Q: The target is the toxin CcdB: MAQFDVYATTYPDAPFVVQVQSDLLNILATRVVIPLKLATDKQPLDRLHPMLDIQGQTYVLHTAETATVMASVLKTPVASLAPTHRQTILDAVDFLLHGF

The starting antibody Fv, numbered sequentially along each chain, is: VH: EVQLQESGPSLVKPSQTLSLTCSVTGDSASSQYLNWIRKFPGNKLEYMGYIKNVQQTYYNPSLKSRISITRDTSKNQYYLQLNSVTTEDTATYYCARINNDGAIDYWGQGTTLTVSS VL: DVLMTQTPLSLPVSLGDQASISCRSSQSLLSIFGYYALEWYLQKPGQSPKLLIYKASNRFSGVPDRFSGSGSGTDFTLKISRVEAEDLGVYYCFQSVERPYTFGAGTKLELK

This is the structural model for those sequences.
């Protein structure tokens, strides 16, 4: 379980989540996650909700729907976004928290 | 506009395998999250299972190992197989898309299957 | 499995009446993301089901404002403020908080 790992969920409106909590905090029972949802043709471009290419498909990071889950809910990761999207995700979280 | 169309036999005999096809047309092929739902005589609906783009499937435990859902991305088609059918599998079968809000926003027309000797 | 209990199973009305349909679940429908994973569908005779309400209270695009959804936890209600002939059919609630996803048994809205 590493920062920027992607997990499948059982929720139809959040087929995947990305775990964004620092690895330095892995002793905590909880993890901070952000839903990933398939992009639609009508999806507006948004600094808060960037588009991410994952395994040949375009997803939108729903940063405004950031949630905390128990670490035990997150099973085997299906991908990592650290190599390709780390800064984009951090920028979206930063924008959420600071508003500019 | 997204359109879903089921096709397959209207009659099968007990113990045979039901095979249905769902053809998806319209907008950019965003139906990578495809579901099968059936309606029994008496209007009861049952969620059967789904297939996601990353080859992840889910099957309702009530169908055990009888069900298989597969896809052909080049044809934008999805397939339902249900093995060892009985008269209790008589139903109208729908393929359906779930939108980004987790709701089923597009249903196929449905195809009615009768399982009878 | 999450059991979805709809009441009533049959609801005779006159046109212009208010109608209310209840859906109760055997466990909370609150998702880890803070919304209720509960939908309402209408199936008219000879047609496929159509989405009315998602996440308990949000009207789907094109659904008239005479339809409203409410509720929380395990107890949800669909209301129709003034029933029209086009509203007749079978109403289903649906949960997607836990697999297998399940439907209520349906409520038939019909003329007296």
């Amino acid at each position: 379980m590493a920062q920027f790992d992607v997990y499948a969920t059982t929720y139809p409106d959040a087929p995947f989540v990305v775990q964004v909590q620092s690895d330095l905090l892995n002793i905590l029972a909880t993890r901070v996650v952000i839903p990933l949802k398939l992009a639609t043709d009508k999806q507006p471009l948004d600094r808060l909700h960037p588009m991410l290419d994952i395994q040949g498909q375009t997803y939108v990071l729903h940063t405004a729907e950031t949630a905390t889950v128990m670490a035990s809910v997150l099973k085997t990761p299906v991908a990592s976004l650290a190599p390709t999207h780390r800064q984009t995700i951090l920028d979206a979280v930063d924008f959420l928290l600071h508003g500019f | 506009e997204v359109q879903l169309q089921e096709s397959g036999p209207s009659l099968v005999k007990p113990s045979q395998t039901l095979s249905l096809t769902c053809s998806v047309t319209g907008d950019s092929a965003s139906s990578q999250y495809l579901n099968w739902i059936r309606k029994f005589p008496g209007n009861k609906l049952e969620y059967m299972g789904y297939i996601k783009n990353v080859q992840q499937t889910y099957y309702n435990p009530s169908l055990k190992s009888r069900i298989s859902i597969t896809r052909d991305t080049s044809k934008n088609q999805y397939y339902l197989q249900l093995n060892s059918v009985t008269t209790e599998d008589t139903a109208t079968y729908y393929c359906a898309r779930i939108n980004n809000d987790g709701a089923i926003d597009y249903w196929g027309q449905g195809t009615t299957l009768t399982v009878s000797s | 499995d999450v059991l979805m209990t709809q009441t009533p199973l049959s609801l005779p009305v006159s046109l212009g009446d208010q109608a209310s349909i209840s859906c109760r679940s055997s466990q909370s429908l609150l998702s880890i993301f803070g919304y209720y994973a509960l939908e309402w569908y209408l199936q008219k005779p000879g047609q496929s089901p159509k989405l009315l309400i998602y996440k308990a209270s949000n009207r789907f695009s094109g659904v008239p404002d005479r339809f409203s959804g409410s509720g929380s936890g395990t107890d949800f209600t669909l209301k129709i403020s003034r029933v029209e002939a086009e509203d007749l059919g079978v109403y289903y609630c649906f949960q997607s908080v836990e697999r297998p996803y399940t439907f209520g048994a349906g409520t038939k809205l019909e003329l007296k």

A: All structures and binding effects here are computed predictions, not laboratory measurements.

Q: The first variant is H:p.Ser30Ala/H:p.Asp101Leu. These CDR-H1 and CDR-H3 residues graze target Leu38 and Asp13, respectively. Does it retain less affinity than the start?

A: No, predicted affinity is about the same, so the starting design stays. H:Ala30 makes no lasting contact and H:Leu101 still grazes Asp13, suggesting both positions are peripheral.

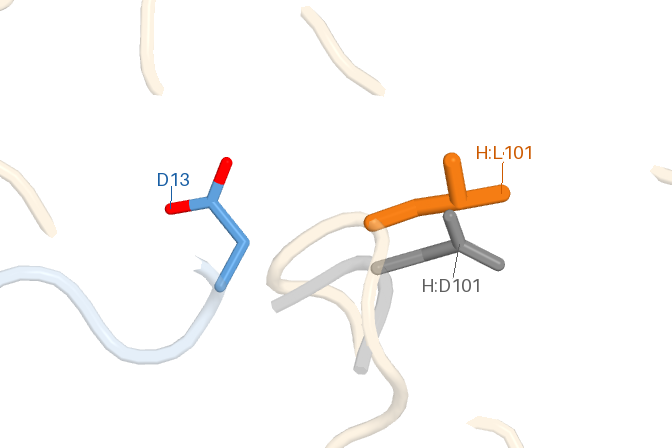
H:p.Asp101Leu beside Asp13, with the old side chain gray, the new one orange and target residues blue. Each close-up shows one of several predicted models, with close polar atoms joined by dashes; the text follows the consensus of the predictions, so the two can differ.

Q: In CDR-H3, H:Asp101 brushes target Asp13, and H:Gly102 brushes Pro12 and Asp13. How does H:p.Asp101Lys/H:p.Gly102Arg look?

A: Poor; predicted binding deteriorates sharply, and no reliable pose emerges. Two long, positive side chains may crowd the loop.

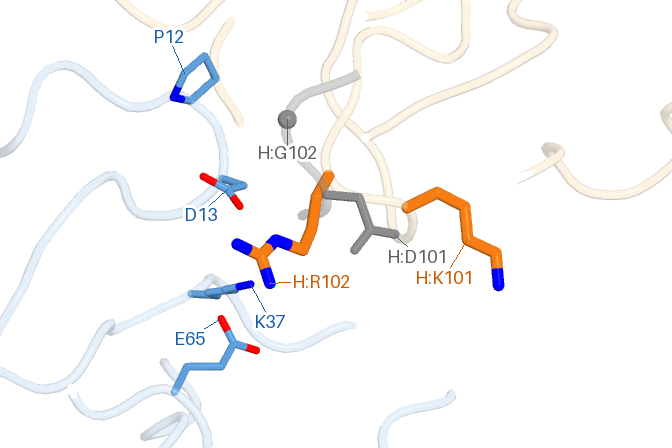
H:p.Asp101Lys/H:p.Gly102Arg overlaid on the earlier pose, near target Pro12, Asp13, Lys37 and Glu65.

Q: H:Asn100 rests against target Lys37 and forms backbone-involving hydrogen bonds with it and Leu38. Would H:p.Asn100Thr/H:p.Gly102Ile, which also replaces that glycine, be worth keeping?

A: No, modelled binding declines steeply, and the pose is uncertain. Both variants lacking H:Gly102 fare badly, so its smallness or flexibility may matter.

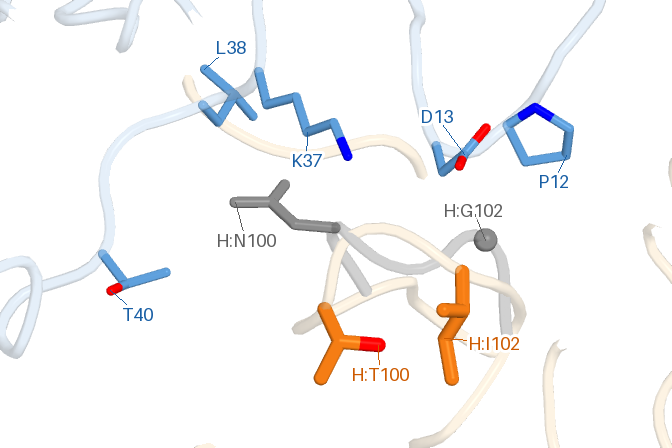
H:p.Asn100Thr/H:p.Gly102Ile overlaid on the earlier pose, near target Pro12, Asp13, Lys37 and Leu38.

Q: H:p.Asn100Thr/L:p.Ala37Gln pairs that asparagine edit with one at a CDR-L1 alanine lacking stable contacts. Does it retain less affinity?

A: No, it is predicted to hold more, becoming the best design so far. H:Thr100 trades the old contacts for packing against target Thr40, while L:Gln37 reaches Tyr11 and hydrogen-bonds to Asp13. Elsewhere, H:Gln56 gains target Phe16, L:Val97 gains Thr10, and L:Phe33 loses Ala14. Glutamine's polar reach may help, though neither edit is isolated.

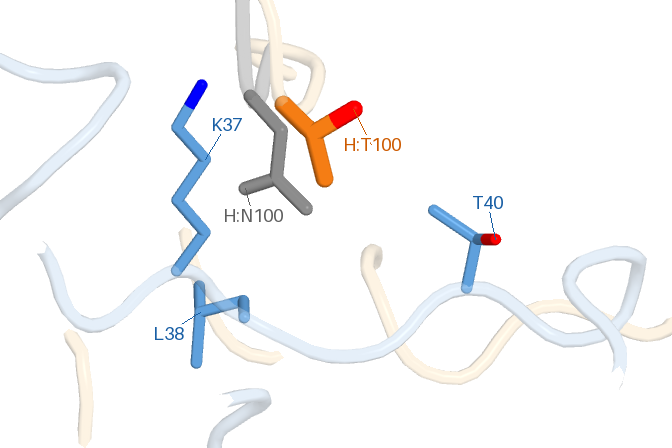
H:p.Asn100Thr beside target Lys37, Leu38 and Thr40.

Q: Building on that, how does L:p.Ser31Phe/L:p.Arg99Met look? The CDR-L1 serine lies against target Tyr11, the CDR-L3 arginine against Thr10.

A: Poor; computed binding is far weaker, with no dependable pose. Phenylalanine may be too bulky beside Tyr11, or the arginine may be needed.

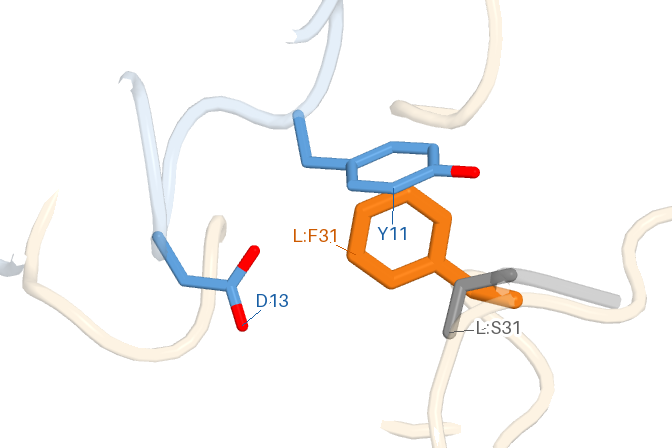
L:p.Ser31Phe overlaid on the earlier pose, near target Tyr11 and Asp13.

Q: L:Phe33 in CDR-L1 nestles among target Tyr11, Val17, Pro35 and Ala67, while L:Lys55 in CDR-L2 salt-bridges Asp13 near the like-charged Lys37. Would L:p.Phe33Ile/L:p.Lys55Asn be worth keeping?

A: No, predicted binding drops greatly, and the binder cannot be placed confidently. Shrinking a hydrophobic anchor and removing a charge pair could both hurt.

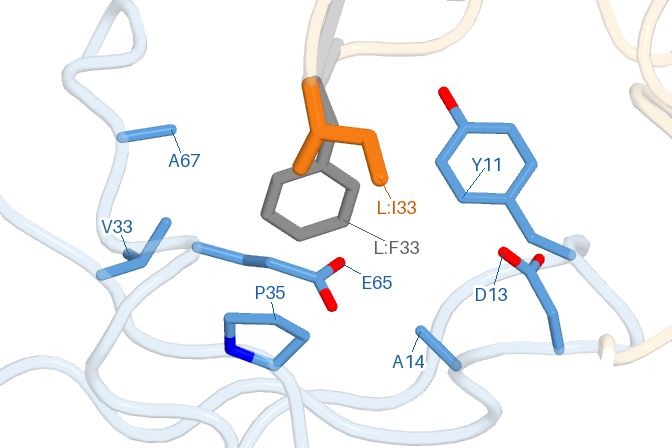
L:p.Phe33Ile overlaid on the earlier pose, near target Tyr11, Val33, Pro35 and Ala67.

Q: H:p.Ile98Met/L:p.Phe33Tyr changes that same phenylalanine and a CDR-H3 isoleucine touching target Pro12. Does it retain less affinity?

A: Yes, less is predicted, and the pose changes. H:Met98 meets target Leu45, while L:Tyr33 hydrogen-bonds to Gln43 and contacts Pro44, Asp46 and His49. The original nonpolar patch may accommodate a hydroxyl poorly, though methionine could contribute.

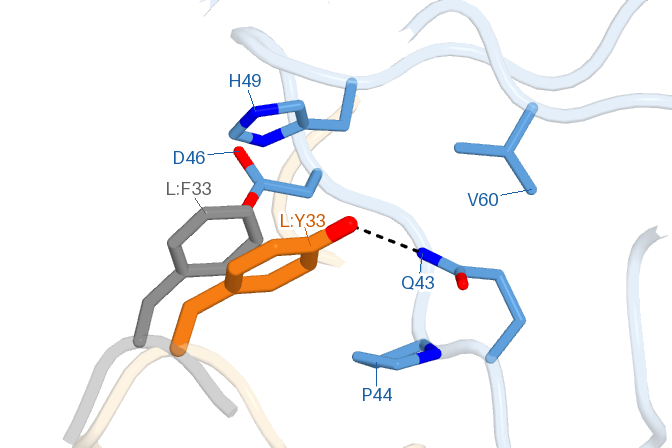
L:p.Phe33Tyr with the old binder overlaid on the new pose, near target Gln43, Pro44, Asp46 and His49.

Q: H:Lys52 in CDR-H2 skims target Pro15 and Gln57. L:Ile32 in CDR-L1 contacts Tyr11 and Val69, with a backbone hydrogen bond to Tyr11. How does H:p.Lys52Leu/L:p.Ile32Met look?

A: Promising: modelled binding improves, making this the best design so far. H:Leu52 packs against target Leu38, and L:Met32 preserves isoleucine's contacts. Exchanging a little-used charge for hydrophobic packing is a plausible reason, but methionine may also fit better.

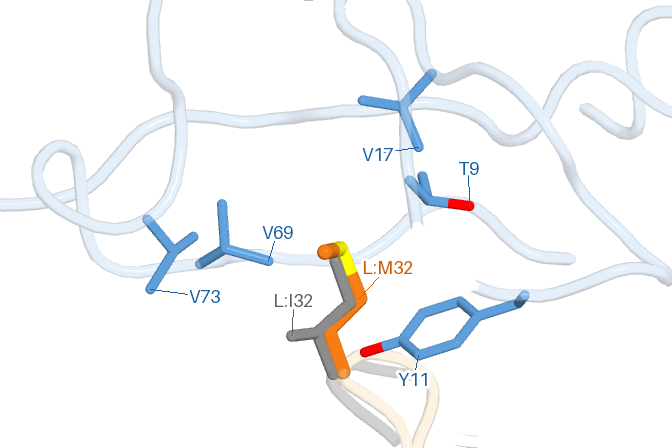
L:p.Ile32Met beside target Tyr11, Val17, Val69 and Val73.

Q: H:Tyr33 in CDR-H1 touches target Pro12 and Leu38, and L:Val97 in CDR-L3 has a backbone hydrogen bond to Thr10. Would adding H:p.Tyr33Phe/L:p.Val97Arg be worthwhile?

A: Not especially; predicted binding barely changes, so neither is kept. Those contacts persist, suggesting the hydroxyl is dispensable. L:Arg97 and L:Gln37 pick up packing against target Tyr11, and H:Leu52 against Pro15, without evident benefit.

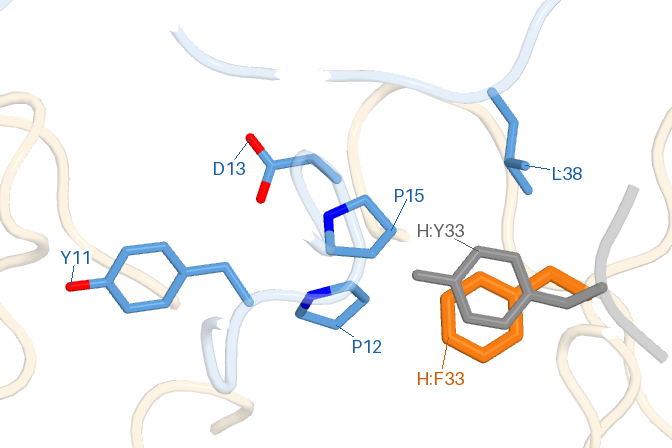
H:p.Tyr33Phe beside target Pro12, Pro15 and Leu38.

Q: H:Ile98 and CDR-L3's L:Tyr101 both press on target Pro12, and the tyrosine hydrogen-bonds to Thr10's backbone. Does H:p.Ile98Leu/L:p.Tyr101Ser retain less affinity?

A: Yes, far less in the prediction. H:Leu98 still reaches Pro12, but L:Ser101 has no stable contact, making the lost tyrosine the likelier cause.

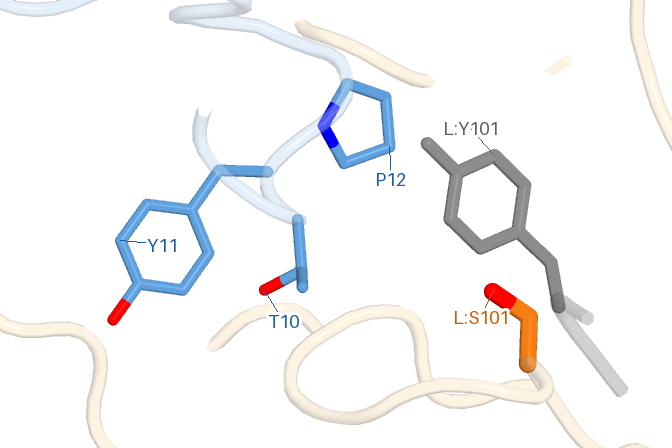
L:p.Tyr101Ser beside target Thr10, Tyr11 and Pro12.

Q: How does H:p.Leu52Ser/L:p.Ser31Lys look, given that the leucine touches target Leu38 and the serine Tyr11?

A: Poor; computed binding deteriorates. H:Ser52 only grazes Leu38. L:Lys31 keeps the Tyr11 contact and salt-bridges target Asp13, but L:Lys55 and L:Tyr35 lose their bonds to that aspartate. The new bridge seems to displace existing partners, and added heavy-chain contacts with target Lys37 and Leu38 do not compensate.

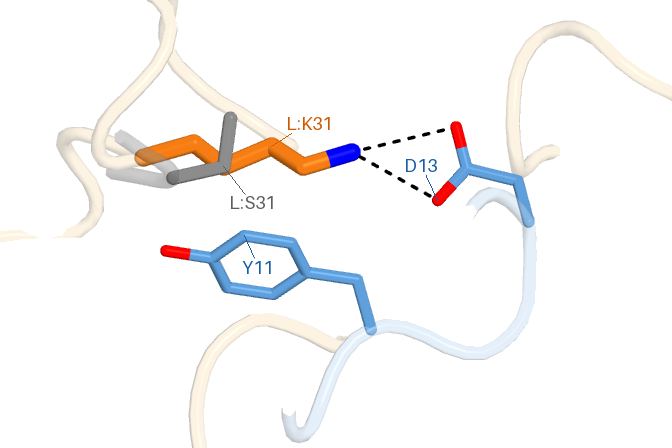
L:p.Ser31Lys beside target Tyr11 and Asp13.

Q: H:Ser31 in CDR-H1 has no regular partner, while L:Ser31 adjoins target Tyr11. Would H:p.Ser31Tyr/L:p.Ser31Tyr be worth keeping?

A: No, expected binding falls sharply, leaving no trustworthy pose. This again suggests an aromatic ring crowds the L:Ser31 site, although the heavy-chain edit may share responsibility.

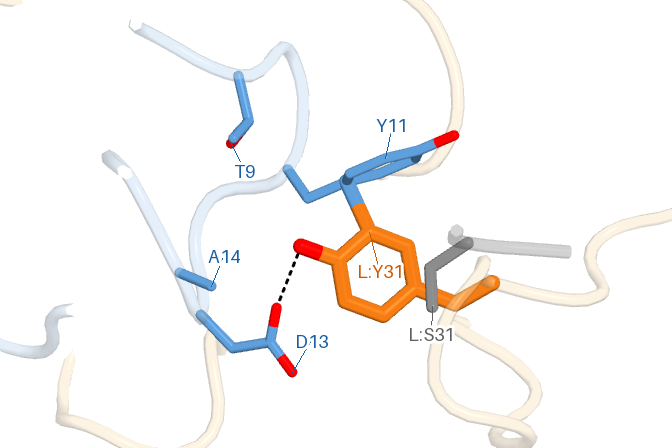
L:p.Ser31Tyr overlaid on the earlier pose, near target Thr9, Tyr11, Asp13 and Ala14.

Q: H:p.Ser31Arg/L:p.Ser96Thr changes that unengaged heavy-chain serine and a CDR-L3 serine touching target Pro12. Does it retain less affinity?

A: No, it is predicted to hold more, and becomes the best design so far. H:Arg31 salt-bridges target Asp41, lies against Thr40 and hydrogen-bonds to its backbone. L:Thr96 keeps the Pro12 contact, L:Gln37 regains Tyr11, and L:Tyr35 switches its hydrogen bond from Asp13 to Glu65. A long, positive side chain reaching Asp41 offers a likely explanation, though threonine's share is unknown.

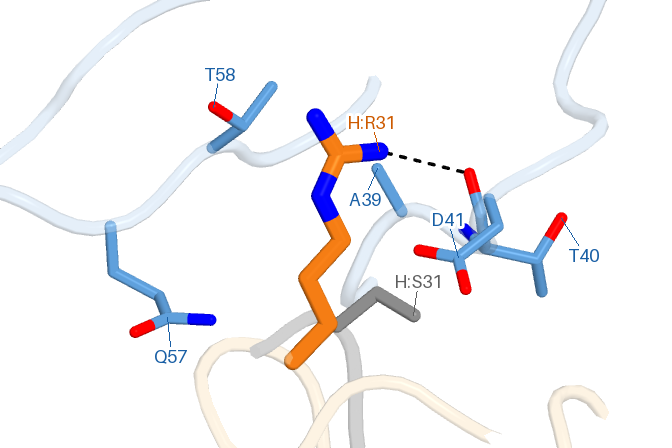
H:p.Ser31Arg beside target Ala39, Thr40 and Asp41.

Q: H:Gln32 in CDR-H1 brushes target Leu38, while H:Gln56 in CDR-H2 contacts Phe16 and hydrogen-bonds to Tyr59. How does H:p.Gln32Asn/H:p.Gln56Tyr look?

A: Unremarkable, with modelled binding essentially unchanged, so neither is kept. H:Asn32 still brushes Leu38. H:Tyr56 contacts target Phe16 and Val78 and hydrogen-bonds to Gln55 instead. Extra packing appears elsewhere, but H:Arg31 loses its hydrogen bond to Thr40, so gains and losses may cancel.

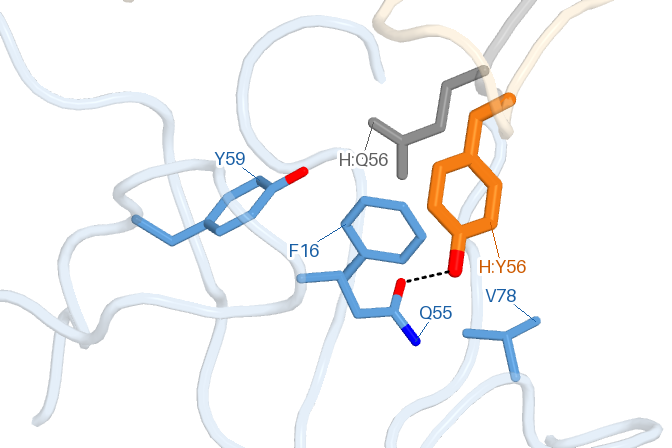
H:p.Gln56Tyr beside target Phe16, Gln55, Tyr59 and Val78.

Q: H:Asn53 in CDR-H2 skims target Gln55 and Gln57, and L:Tyr101 holds Thr10 and Pro12. Would H:p.Asn53Ser/L:p.Tyr101Leu be worth adopting?

A: No, predicted binding declines. H:Ser53 grazes target Gln57, L:Leu101 scarcely reaches Thr10 and Pro12, and L:Tyr35 returns from Glu65 to Asp13. Hydrophobicity alone apparently cannot replace tyrosine's ring and hydroxyl.

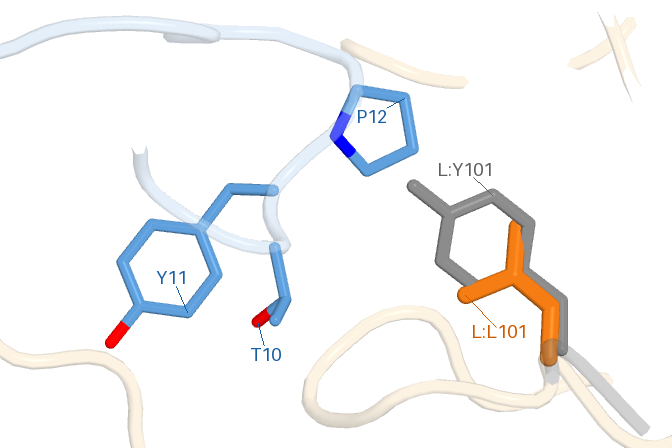
L:p.Tyr101Leu beside target Thr10, Tyr11 and Pro12.

Q: Which design is best overall?

A: The one carrying H:p.Ser31Arg/H:p.Lys52Leu/H:p.Asn100Thr/L:p.Ile32Met/L:p.Ala37Gln/L:p.Ser96Thr. It has a confidently modelled interface and is predicted to bind far better than the start. Its sequence is: VH: EVQLQESGPSLVKPSQTLSLTCSVTGDSASRQYLNWIRKFPGNKLEYMGYILNVQQTYYNPSLKSRISITRDTSKNQYYLQLNSVTTEDTATYYCARINTDGAIDYWGQGTTLTVSS VL: DVLMTQTPLSLPVSLGDQASISCRSSQSLLSMFGYYQLEWYLQKPGQSPKLLIYKASNRFSGVPDRFSGSGSGTDFTLKISRVEAEDLGVYYCFQTVERPYTFGAGTKLELK

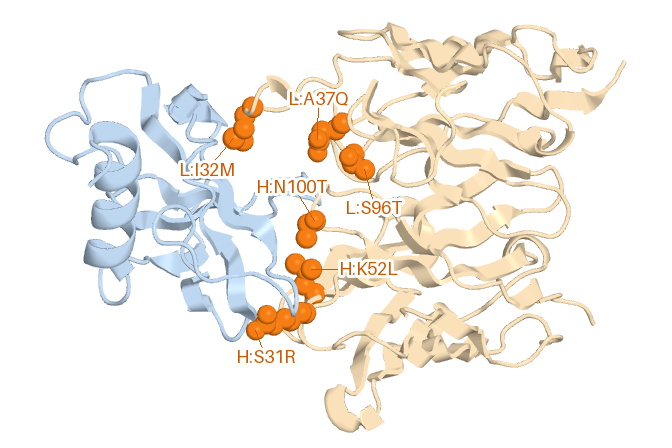
The final complex, with the target pale blue, the binder pale orange and side chains differing from the start as orange spheres.

Q: What does this target want from a binder?

A: The predictions favor surrounding the target's Thr10 to Asp13 loop. L:Tyr101 supplies a ring and a hydrogen bond, H:Tyr33, H:Ile98 and L:Thr96 pack around Pro12, and polar L:Gln37 and positive L:Lys55 engage Asp13. Nonpolar L:Met32 and L:Phe33 cover Tyr11 and its hydrophobic neighbors. Further along, they favor hydrophobic H:Leu52 against target Leu38 and positive H:Arg31 reaching Asp41.

They disfavor large residues replacing H:Gly102 or L:Ser31, and losing L:Phe33, L:Tyr101 or the L:Lys55 salt bridge. Because the edits come in pairs, each single-position preference remains an inference.